This page concerns a lipoprotein from Scytonemataceae and a nanobody designed to bind it.

Target sequence: MVSVKKSLCLNYAIALLYLLTSCSVPYQTVRIKDVRKLENINISKASSQGNIHSISIRGTGKLDGTANIGLIVDGKLYKSEKAHNSINFKWDNDWYSNTAVIRYSPIDVKSGELTIDYRFHN
Starting nanobody, the first template: QVQLQESGGGLVQPGGSLRLSCAASGSLSSIFEIGWYRQVPGKERELVATIAGDTDPYFADSARGRFTISRGNAKNTVYLQMNNLKPEDTAVYYCWSVGLSPSGRQTWGQGTQVTVSS

No binder described here has been made or tested in a laboratory; the structures and the effects on binding are all computed.

## Trial 1: positions 32 and 58

Q: Numbering each chain straight through, what happens with methionine in place of Phe32 and glycine in place of Tyr58? Phe32, in CDR1, packs against the target's Asn68, Gly70, Leu77, Arg103 and Ser105. Tyr58, in CDR2, covers the target's Thr66, Ile107 and Asp108.

A: The pair ranks worse, so the template stays as it is. The model no longer settles on a trustworthy binding position. Both swaps remove an aromatic ring, and glycine has no side chain to cover anything, which probably costs contact area. The trial cannot divide the blame between them.

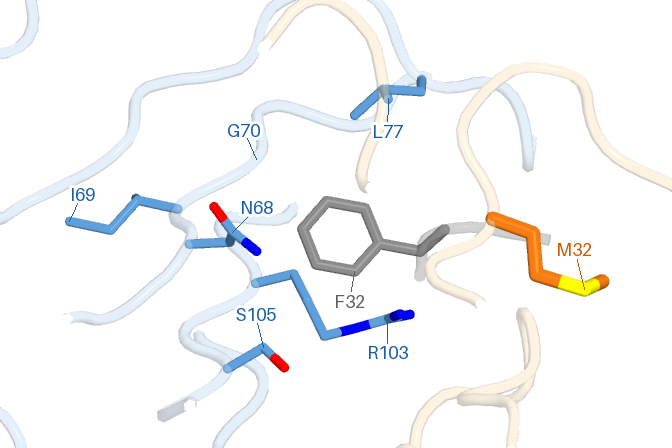
Close-up of methionine in place of Phe32, laid onto the earlier design's pose, with the old side chain gray, the new one orange and target residues blue, including Asn68, Leu77 and Arg103. Throughout, dashed lines are the polar contacts of just the one model drawn; the text goes by what most predictions agree on, which may be fewer bonds.

## Trial 2: positions 57 and 58

Q: What about valine in place of Pro57 and arginine in place of Tyr58? Pro57 only grazes the target's Lys82, while Tyr58 still packs on Thr66, Ile107 and Asp108.

A: This combination is predicted to be deleterious, and the template is kept. No reliable pose emerges. Arginine could in principle attract Asp108, but it brings a charge and no aromatic ring to a site that includes the oily Ile107. That is a plausible reason, though the valine swap may contribute.

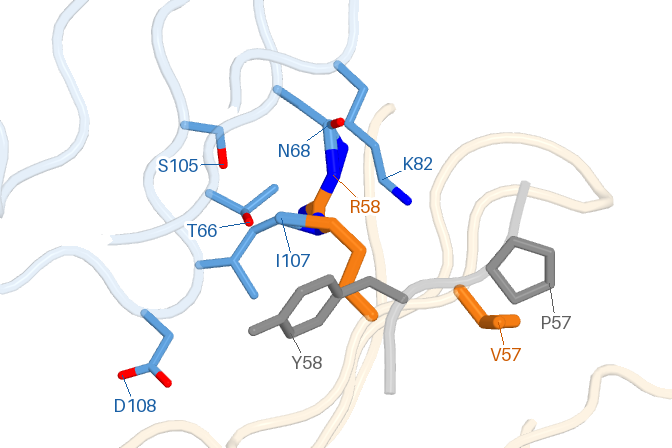
Close-up of arginine in place of Tyr58 and valine in place of Pro57, with the target's Thr66, Lys82, Ile107 and Asp108 among the residues drawn.

## Trial 3: positions 33 and 98

Q: Can threonine in place of Glu33 and tyrosine in place of Val98 do better? Glu33, in CDR1, hydrogen-bonds to the target's Asn68 and Ser105. Val98, in CDR3, packs on the target's Leu38.

A: Together they are computed to be unfavorable, and neither is carried forward. The predicted placement becomes unreliable. Threonine is shorter than glutamate and may not reach both partners, while tyrosine is much bulkier than valine. Either change could be responsible.

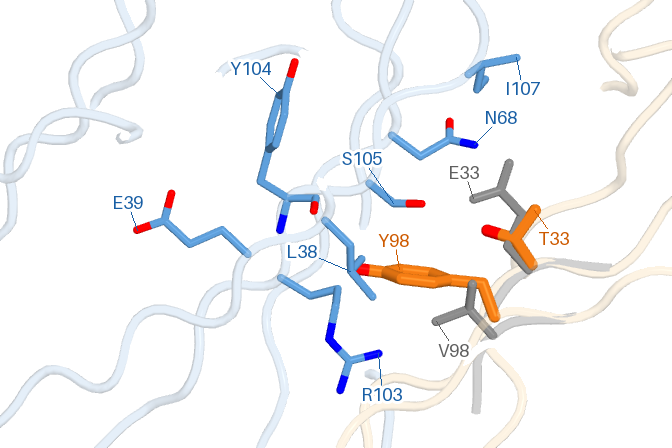
Close-up of tyrosine in place of Val98 and threonine in place of Glu33, laid onto the earlier design's pose, with the target's Leu38, Asn68, Arg103 and Ser105 among the residues drawn.

## Trial 4: position 52

Q: What does leucine in place of Ala52 do? This small CDR2 residue touches only the target's Asn68.

A: The swap ranks better, and leucine at 52 joins the template. Leu52 now packs on the target's Asn68, Leu77 and Ser80. Elsewhere, Phe32 picks up Ile72 but gives up Asn68 and Ser105, and Tyr58 gains a hydrogen bond to Thr66. The likely reason is size: a larger greasy side chain covers more of the target than alanine can.

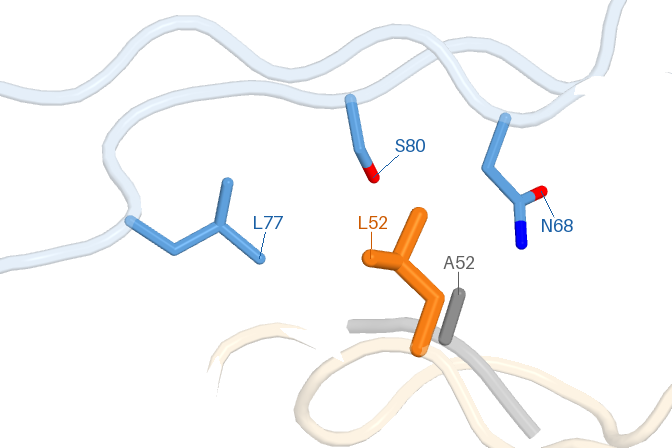
Close-up of leucine in place of Ala52, with the target's Asn68, Leu77 and Ser80.

## Trial 5: positions 58 and 100

Q: How does the template take threonine in place of Tyr58 and tryptophan in place of Leu100? Tyr58 hydrogen-bonds to the target's Thr66 and packs on Thr66 and Ile107. Leu100, in CDR3, nestles against Ile72, Gly75, Lys76 and Leu77.

A: Badly: the double swap ranks far worse and is dropped. The model finds no dependable pose. Threonine lacks the ring that covers Ile107, and tryptophan is probably too large for the space leucine fills. The two effects are not separated here.

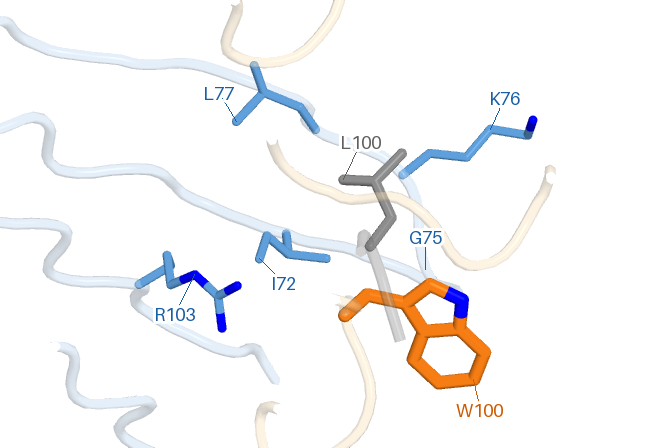
Close-up of tryptophan in place of Leu100, with the target's Ile72, Gly75, Lys76, Leu77 and Arg103.

## Trial 6: positions 33 and 99

Q: What follows from arginine in place of Glu33 and serine in place of Gly99? Glu33 hydrogen-bonds to the target's Asn68 and Ser105, and the backbone of Gly99, in CDR3, hydrogen-bonds to the target's Arg103.

A: A large loss is predicted, and the template does not change. The binding position is no longer modelled with confidence. Arginine is long and positively charged, so it may fit poorly where glutamate sat. Serine could also disturb the loop, and nothing here isolates either swap.

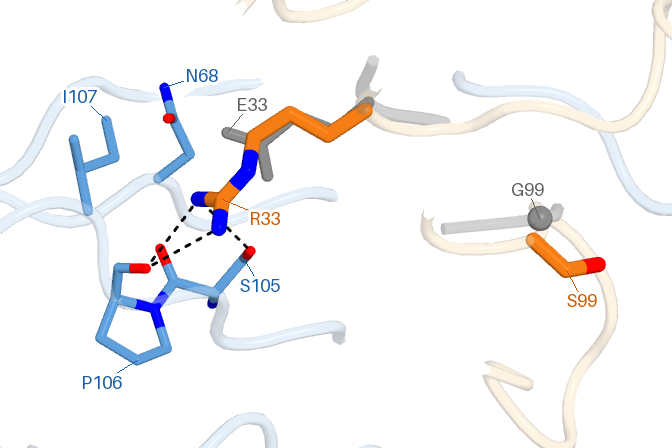
Close-up of arginine in place of Glu33 and serine in place of Gly99, with the target's Asn68, Ser105, Pro106 and Ile107.

## Trial 7: position 32

Q: Is leucine in place of Phe32 a fair exchange of one greasy side chain for another? In the current template, Phe32 packs on the target's Gly70, Ile72, Leu77 and Arg103.

A: Not in this template: the swap is computed to be strongly unfavorable, and Phe32 stays. The complex loses its well-defined pose. Leucine is smaller and has no ring, so it probably fills the site less completely alongside the present neighbors.

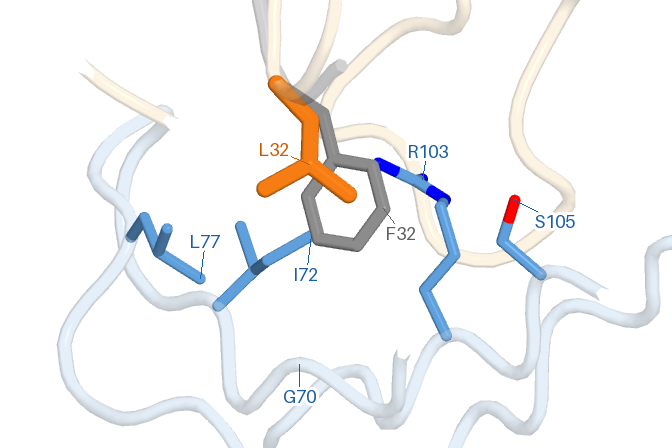
Close-up of leucine in place of Phe32, laid onto the earlier design's pose, with the target's Gly70, Ile72, Leu77, Arg103 and Ser105.

## Trial 8: position 33

Q: What if asparagine stands in place of Glu33, whose hydrogen bonds go to the target's Asn68 and Ser105?

A: This ranks far better, and Asn33 enters the template. Both hydrogen bonds survive the change. Around it, Phe32 now touches Asn68, Ile69 and Ser105 but leaves Ile72, while Leu52 lets go of Leu77. Asparagine can hydrogen-bond without burying a negative charge, which may be why it suits these polar, uncharged partners.

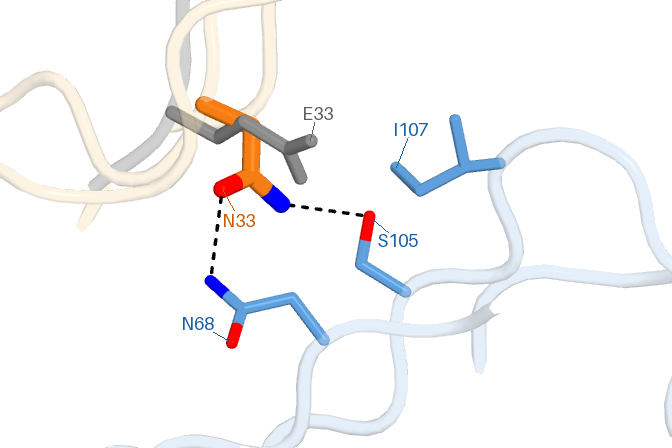
Close-up of asparagine in place of Glu33, with the target's Asn68, Ser105 and Ile107.

## Trial 9: positions 33 and 96

Q: What do leucine in place of Asn33 and glutamine in place of Trp96 bring? Asn33 hydrogen-bonds to the target's Asn68 and Ser105, and Trp96, in CDR3, packs on the target's Ile107.

A: They are predicted to be highly deleterious as a pair, so the template keeps both residues. No firm pose remains. A leucine side chain cannot hydrogen-bond, and glutamine swaps a broad aromatic surface for a polar one. Either loss could matter.

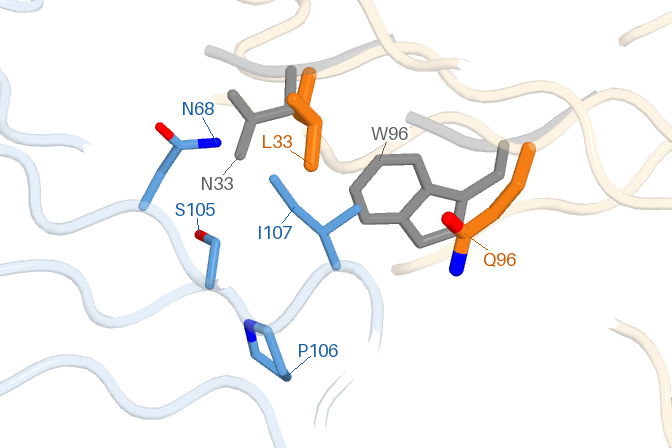
Close-up of leucine in place of Asn33 and glutamine in place of Trp96, with the target's Asn68, Ser105, Pro106 and Ile107.

## Trial 10: position 102

Q: Does threonine in place of Pro102 change anything? In this template the CDR3 proline's backbone hydrogen-bonds to the target's Arg103.

A: Hardly: the swap is predicted to be neutral, and Pro102 is retained. Thr102 makes the same backbone hydrogen bond, and the binder's Thr50 adds a contact with Ile107. Because the bond comes from the backbone, the side chain probably matters little here.

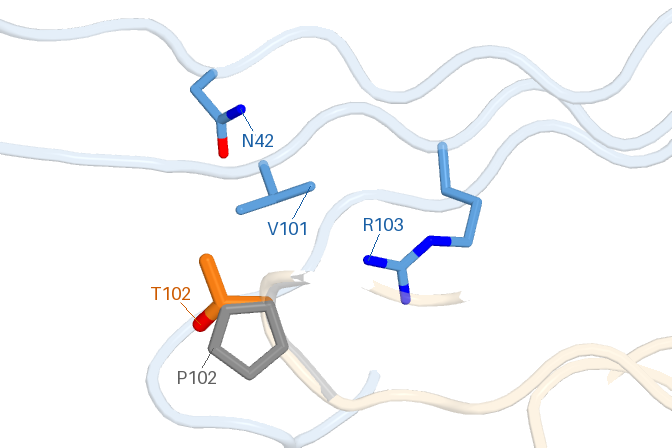
Close-up of threonine in place of Pro102, with the target's Asn42, Val101 and Arg103.

## Trial 11: positions 101 and 106

Q: What happens with glutamate in place of both Ser101 and Gln106? The backbone of Ser101 hydrogen-bonds to the target's Arg103, and Gln106 merely brushes Leu38. Both lie in CDR3.

A: The pair is computed to be favorable, and both glutamates are carried forward. Glu101 keeps the backbone bond, while Glu106 packs more firmly on Leu38. These modest changes do not fully explain the gain, and the share owed to each swap is unknown.

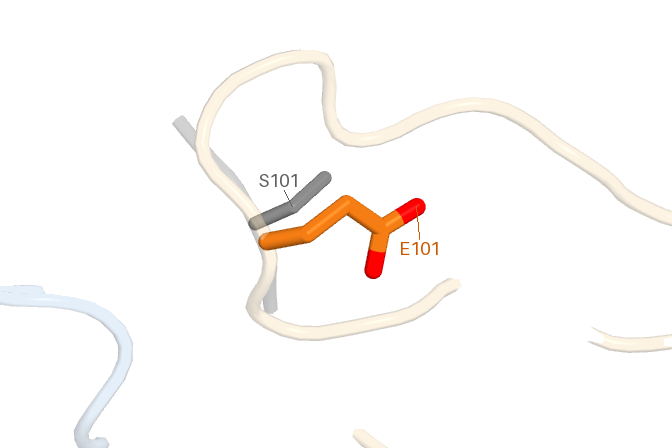
Close-up of glutamate in place of Ser101, with no target residue close enough to be drawn.

## Trial 12: positions 31, 32, 96 and 105

Q: How do four swaps fare at once: threonine in place of Ile31, leucine in place of Phe32, tyrosine in place of Trp96 and threonine in place of Arg105? Ile31 has no steady target contact. Phe32 packs on Asn68, Ile69, Gly70, Leu77, Arg103 and Ser105. Trp96 packs on Ile107, and Arg105 skims Leu38.

A: The set ranks better, and all four swaps enter the template. Leu32 touches only Asn68, Leu77 and Arg103, but its backbone hydrogen-bonds to Asn68. Tyr96 loses the contact with Ile107, which Asn33 takes up, and the binder's Asp56 forms a salt bridge with Lys82. That pairing of opposite charges may help offset the lost packing, though no single swap earns the credit.

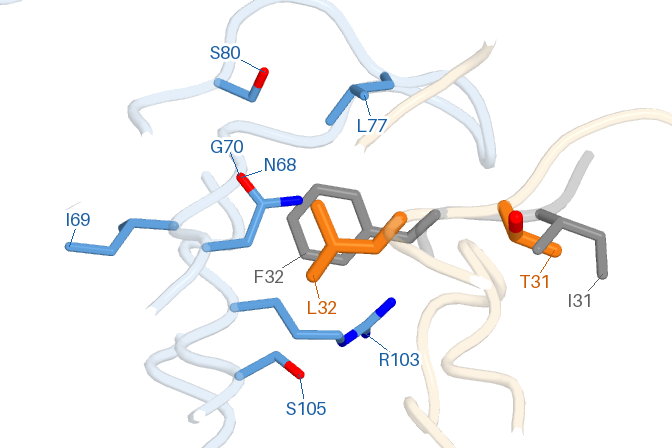
Close-up of leucine in place of Phe32 and threonine in place of Ile31, with the target's Asn68, Leu77, Arg103 and Ser105 among the residues drawn.

## Trial 13: position 32

Q: With the other swaps in place, what does phenylalanine in place of Leu32 do? Leu32 packs on the target's Asn68, Leu77 and Arg103, and its backbone hydrogen-bonds to Asn68.

A: It ranks far worse, so Leu32 stays. Phe32 regains its wide packing, from Asn68 through Ser105. Yet the design loses the salt bridge between Asp56 and Lys82, Asn33's contact with Ile107 and Tyr58's hydrogen bond to Asp108. The larger ring seems to cost more around it than it gains, so the best residue at 32 depends on its neighbors.

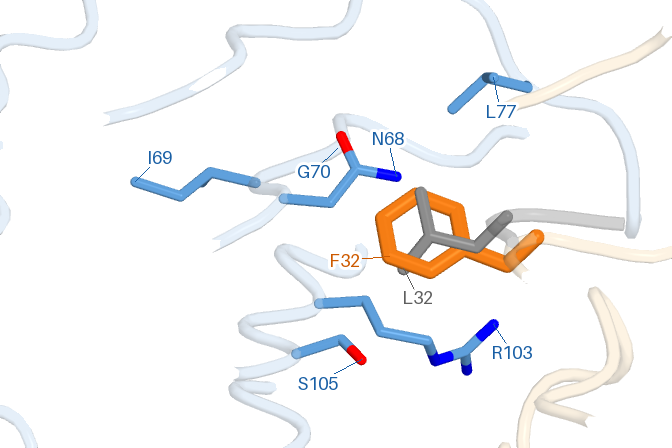
Close-up of phenylalanine in place of Leu32, with the target's Asn68, Ile69, Gly70, Leu77, Arg103 and Ser105.

## Trial 14: position 58

Q: Does Tyr58 need its hydroxyl group? Phenylalanine in place of Tyr58 tests this; the tyrosine hydrogen-bonds to the target's Thr66 and Asp108 and packs on both, and on Ile107.

A: Apparently not much: the outcome is about level, and the template keeps Tyr58. Phe58 loses the hydrogen bonds but still packs on Thr66 and Ile107, and adds Lys82. The shared aromatic ring probably does most of the work.

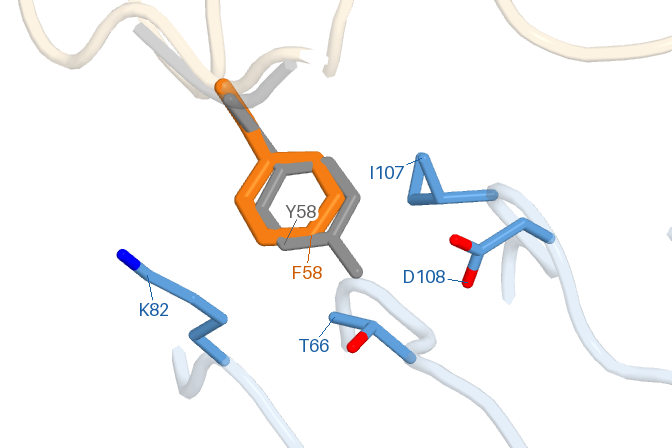
Close-up of phenylalanine in place of Tyr58, with the target's Thr66, Lys82, Ile107 and Asp108.

## Trial 15: positions 32, 58, 98 and 101

Q: What comes of phenylalanine in place of Leu32, asparagine in place of Tyr58, threonine in place of Val98 and threonine in place of Glu101? Leu32 and Tyr58 have the contacts just described. Val98 packs on the target's Leu38 and Arg103, and Glu101's backbone hydrogen-bonds to Arg103.

A: The group is predicted to be severely deleterious, and none of it is kept. The model cannot place the binder with confidence. Phenylalanine at 32 already ranks far worse alone in this template, and asparagine removes the ring at 58. The effects of the two threonines remain unknown.

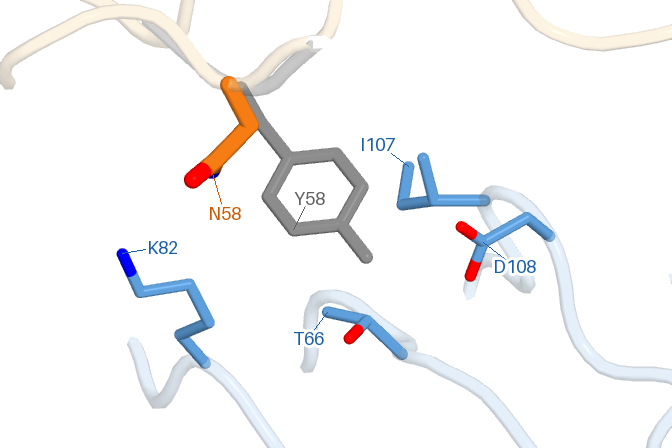
Close-up of asparagine in place of Tyr58, laid onto the earlier design's pose, with the target's Thr66, Lys82, Ile107 and Asp108.

## Trial 16: position 100

Q: Can isoleucine, with the same number of atoms, stand in place of Leu100, which packs on the target's Ile72, Gly75, Lys76 and Leu77?

A: It is computed to be strongly unfavorable, and Leu100 remains. Ile100 holds on to Ile72 and Gly75 but loses Lys76 and Leu77. Since size and greasiness barely differ, the side chain's branching shape is the likely cause.

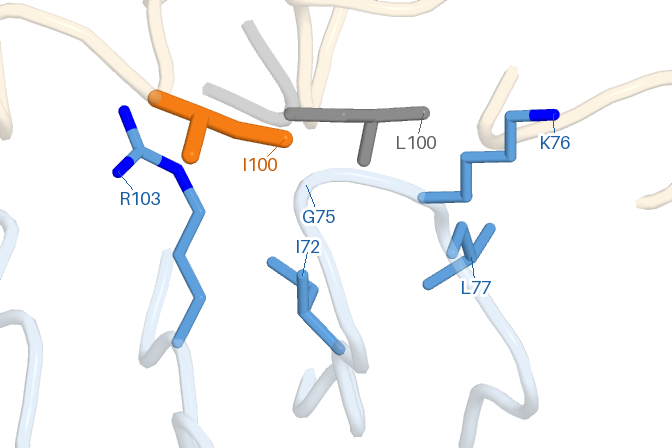
Close-up of isoleucine in place of Leu100, with the target's Ile72, Gly75, Lys76, Leu77 and Arg103.

## Trial 17: positions 33 and 100

Q: And aspartate in place of Asn33 with phenylalanine in place of Leu100? Asn33 hydrogen-bonds to the target's Ser105 and packs on Ile107; Leu100 has the contacts just listed.

A: The pair ranks far worse, leaving the template untouched. The predicted pose loses its certainty. Aspartate restores a negative charge at 33, and phenylalanine puts a bulkier ring where leucine fits. Both are plausible causes, and they are not separated.

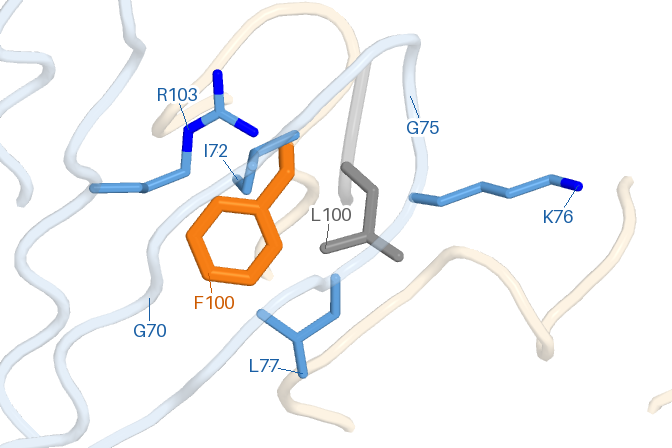
Close-up of phenylalanine in place of Leu100, laid onto the earlier design's pose, with the target's Ile72, Gly75, Lys76 and Leu77 among the residues drawn.

## The final design

Q: Which design is the overall best?

A: It is the template formed in trial 12, which is predicted to be far better than the start. It carries Thr31, Leu32, Asn33, Leu52, Tyr96, Glu101, Thr105 and Glu106.

Final nanobody: QVQLQESGGGLVQPGGSLRLSCAASGSLSSTLNIGWYRQVPGKERELVATILGDTDPYFADSARGRFTISRGNAKNTVYLQMNNLKPEDTAVYYCYSVGLEPSGTETWGQGTQVTVSS

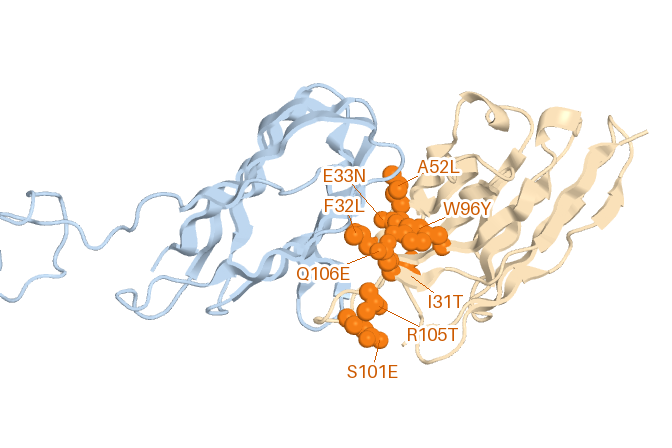
The whole final complex, with the target pale blue, the binder pale orange and the side chains that differ from the start shown as orange spheres.

## What this target wants from a binder

Q: Which positions carry the interface, and what does each need?

A: The predictions favor leucine at 100, against the target's Ile72, Gly75, Lys76 and Leu77; even isoleucine is costly there. They favor leucine over alanine at 52, and a neutral, hydrogen-bonding asparagine over glutamate at 33, near Asn68 and Ser105. Position 58 appears to need an aromatic ring over Thr66 and Ile107, with or without a hydroxyl. At 32 the answer depends on context: phenylalanine suits the earlier template and leucine the final one. Asp56, never swapped itself, pairs with Lys82 in the final model.

Q: What is best avoided?

A: The predictions disfavor isoleucine at 100, and every combination that takes the ring from 58 or puts a charged or greasy residue at 33 in place of asparagine. Larger rings at 100 also fare badly, though only alongside other swaps. In CDR3, backbone hydrogen bonds to Arg103 recur, and one of them tolerates a changed side chain at 102. The glutamates at 101 and 106 look helpful as a pair, but their separate worth is unresolved.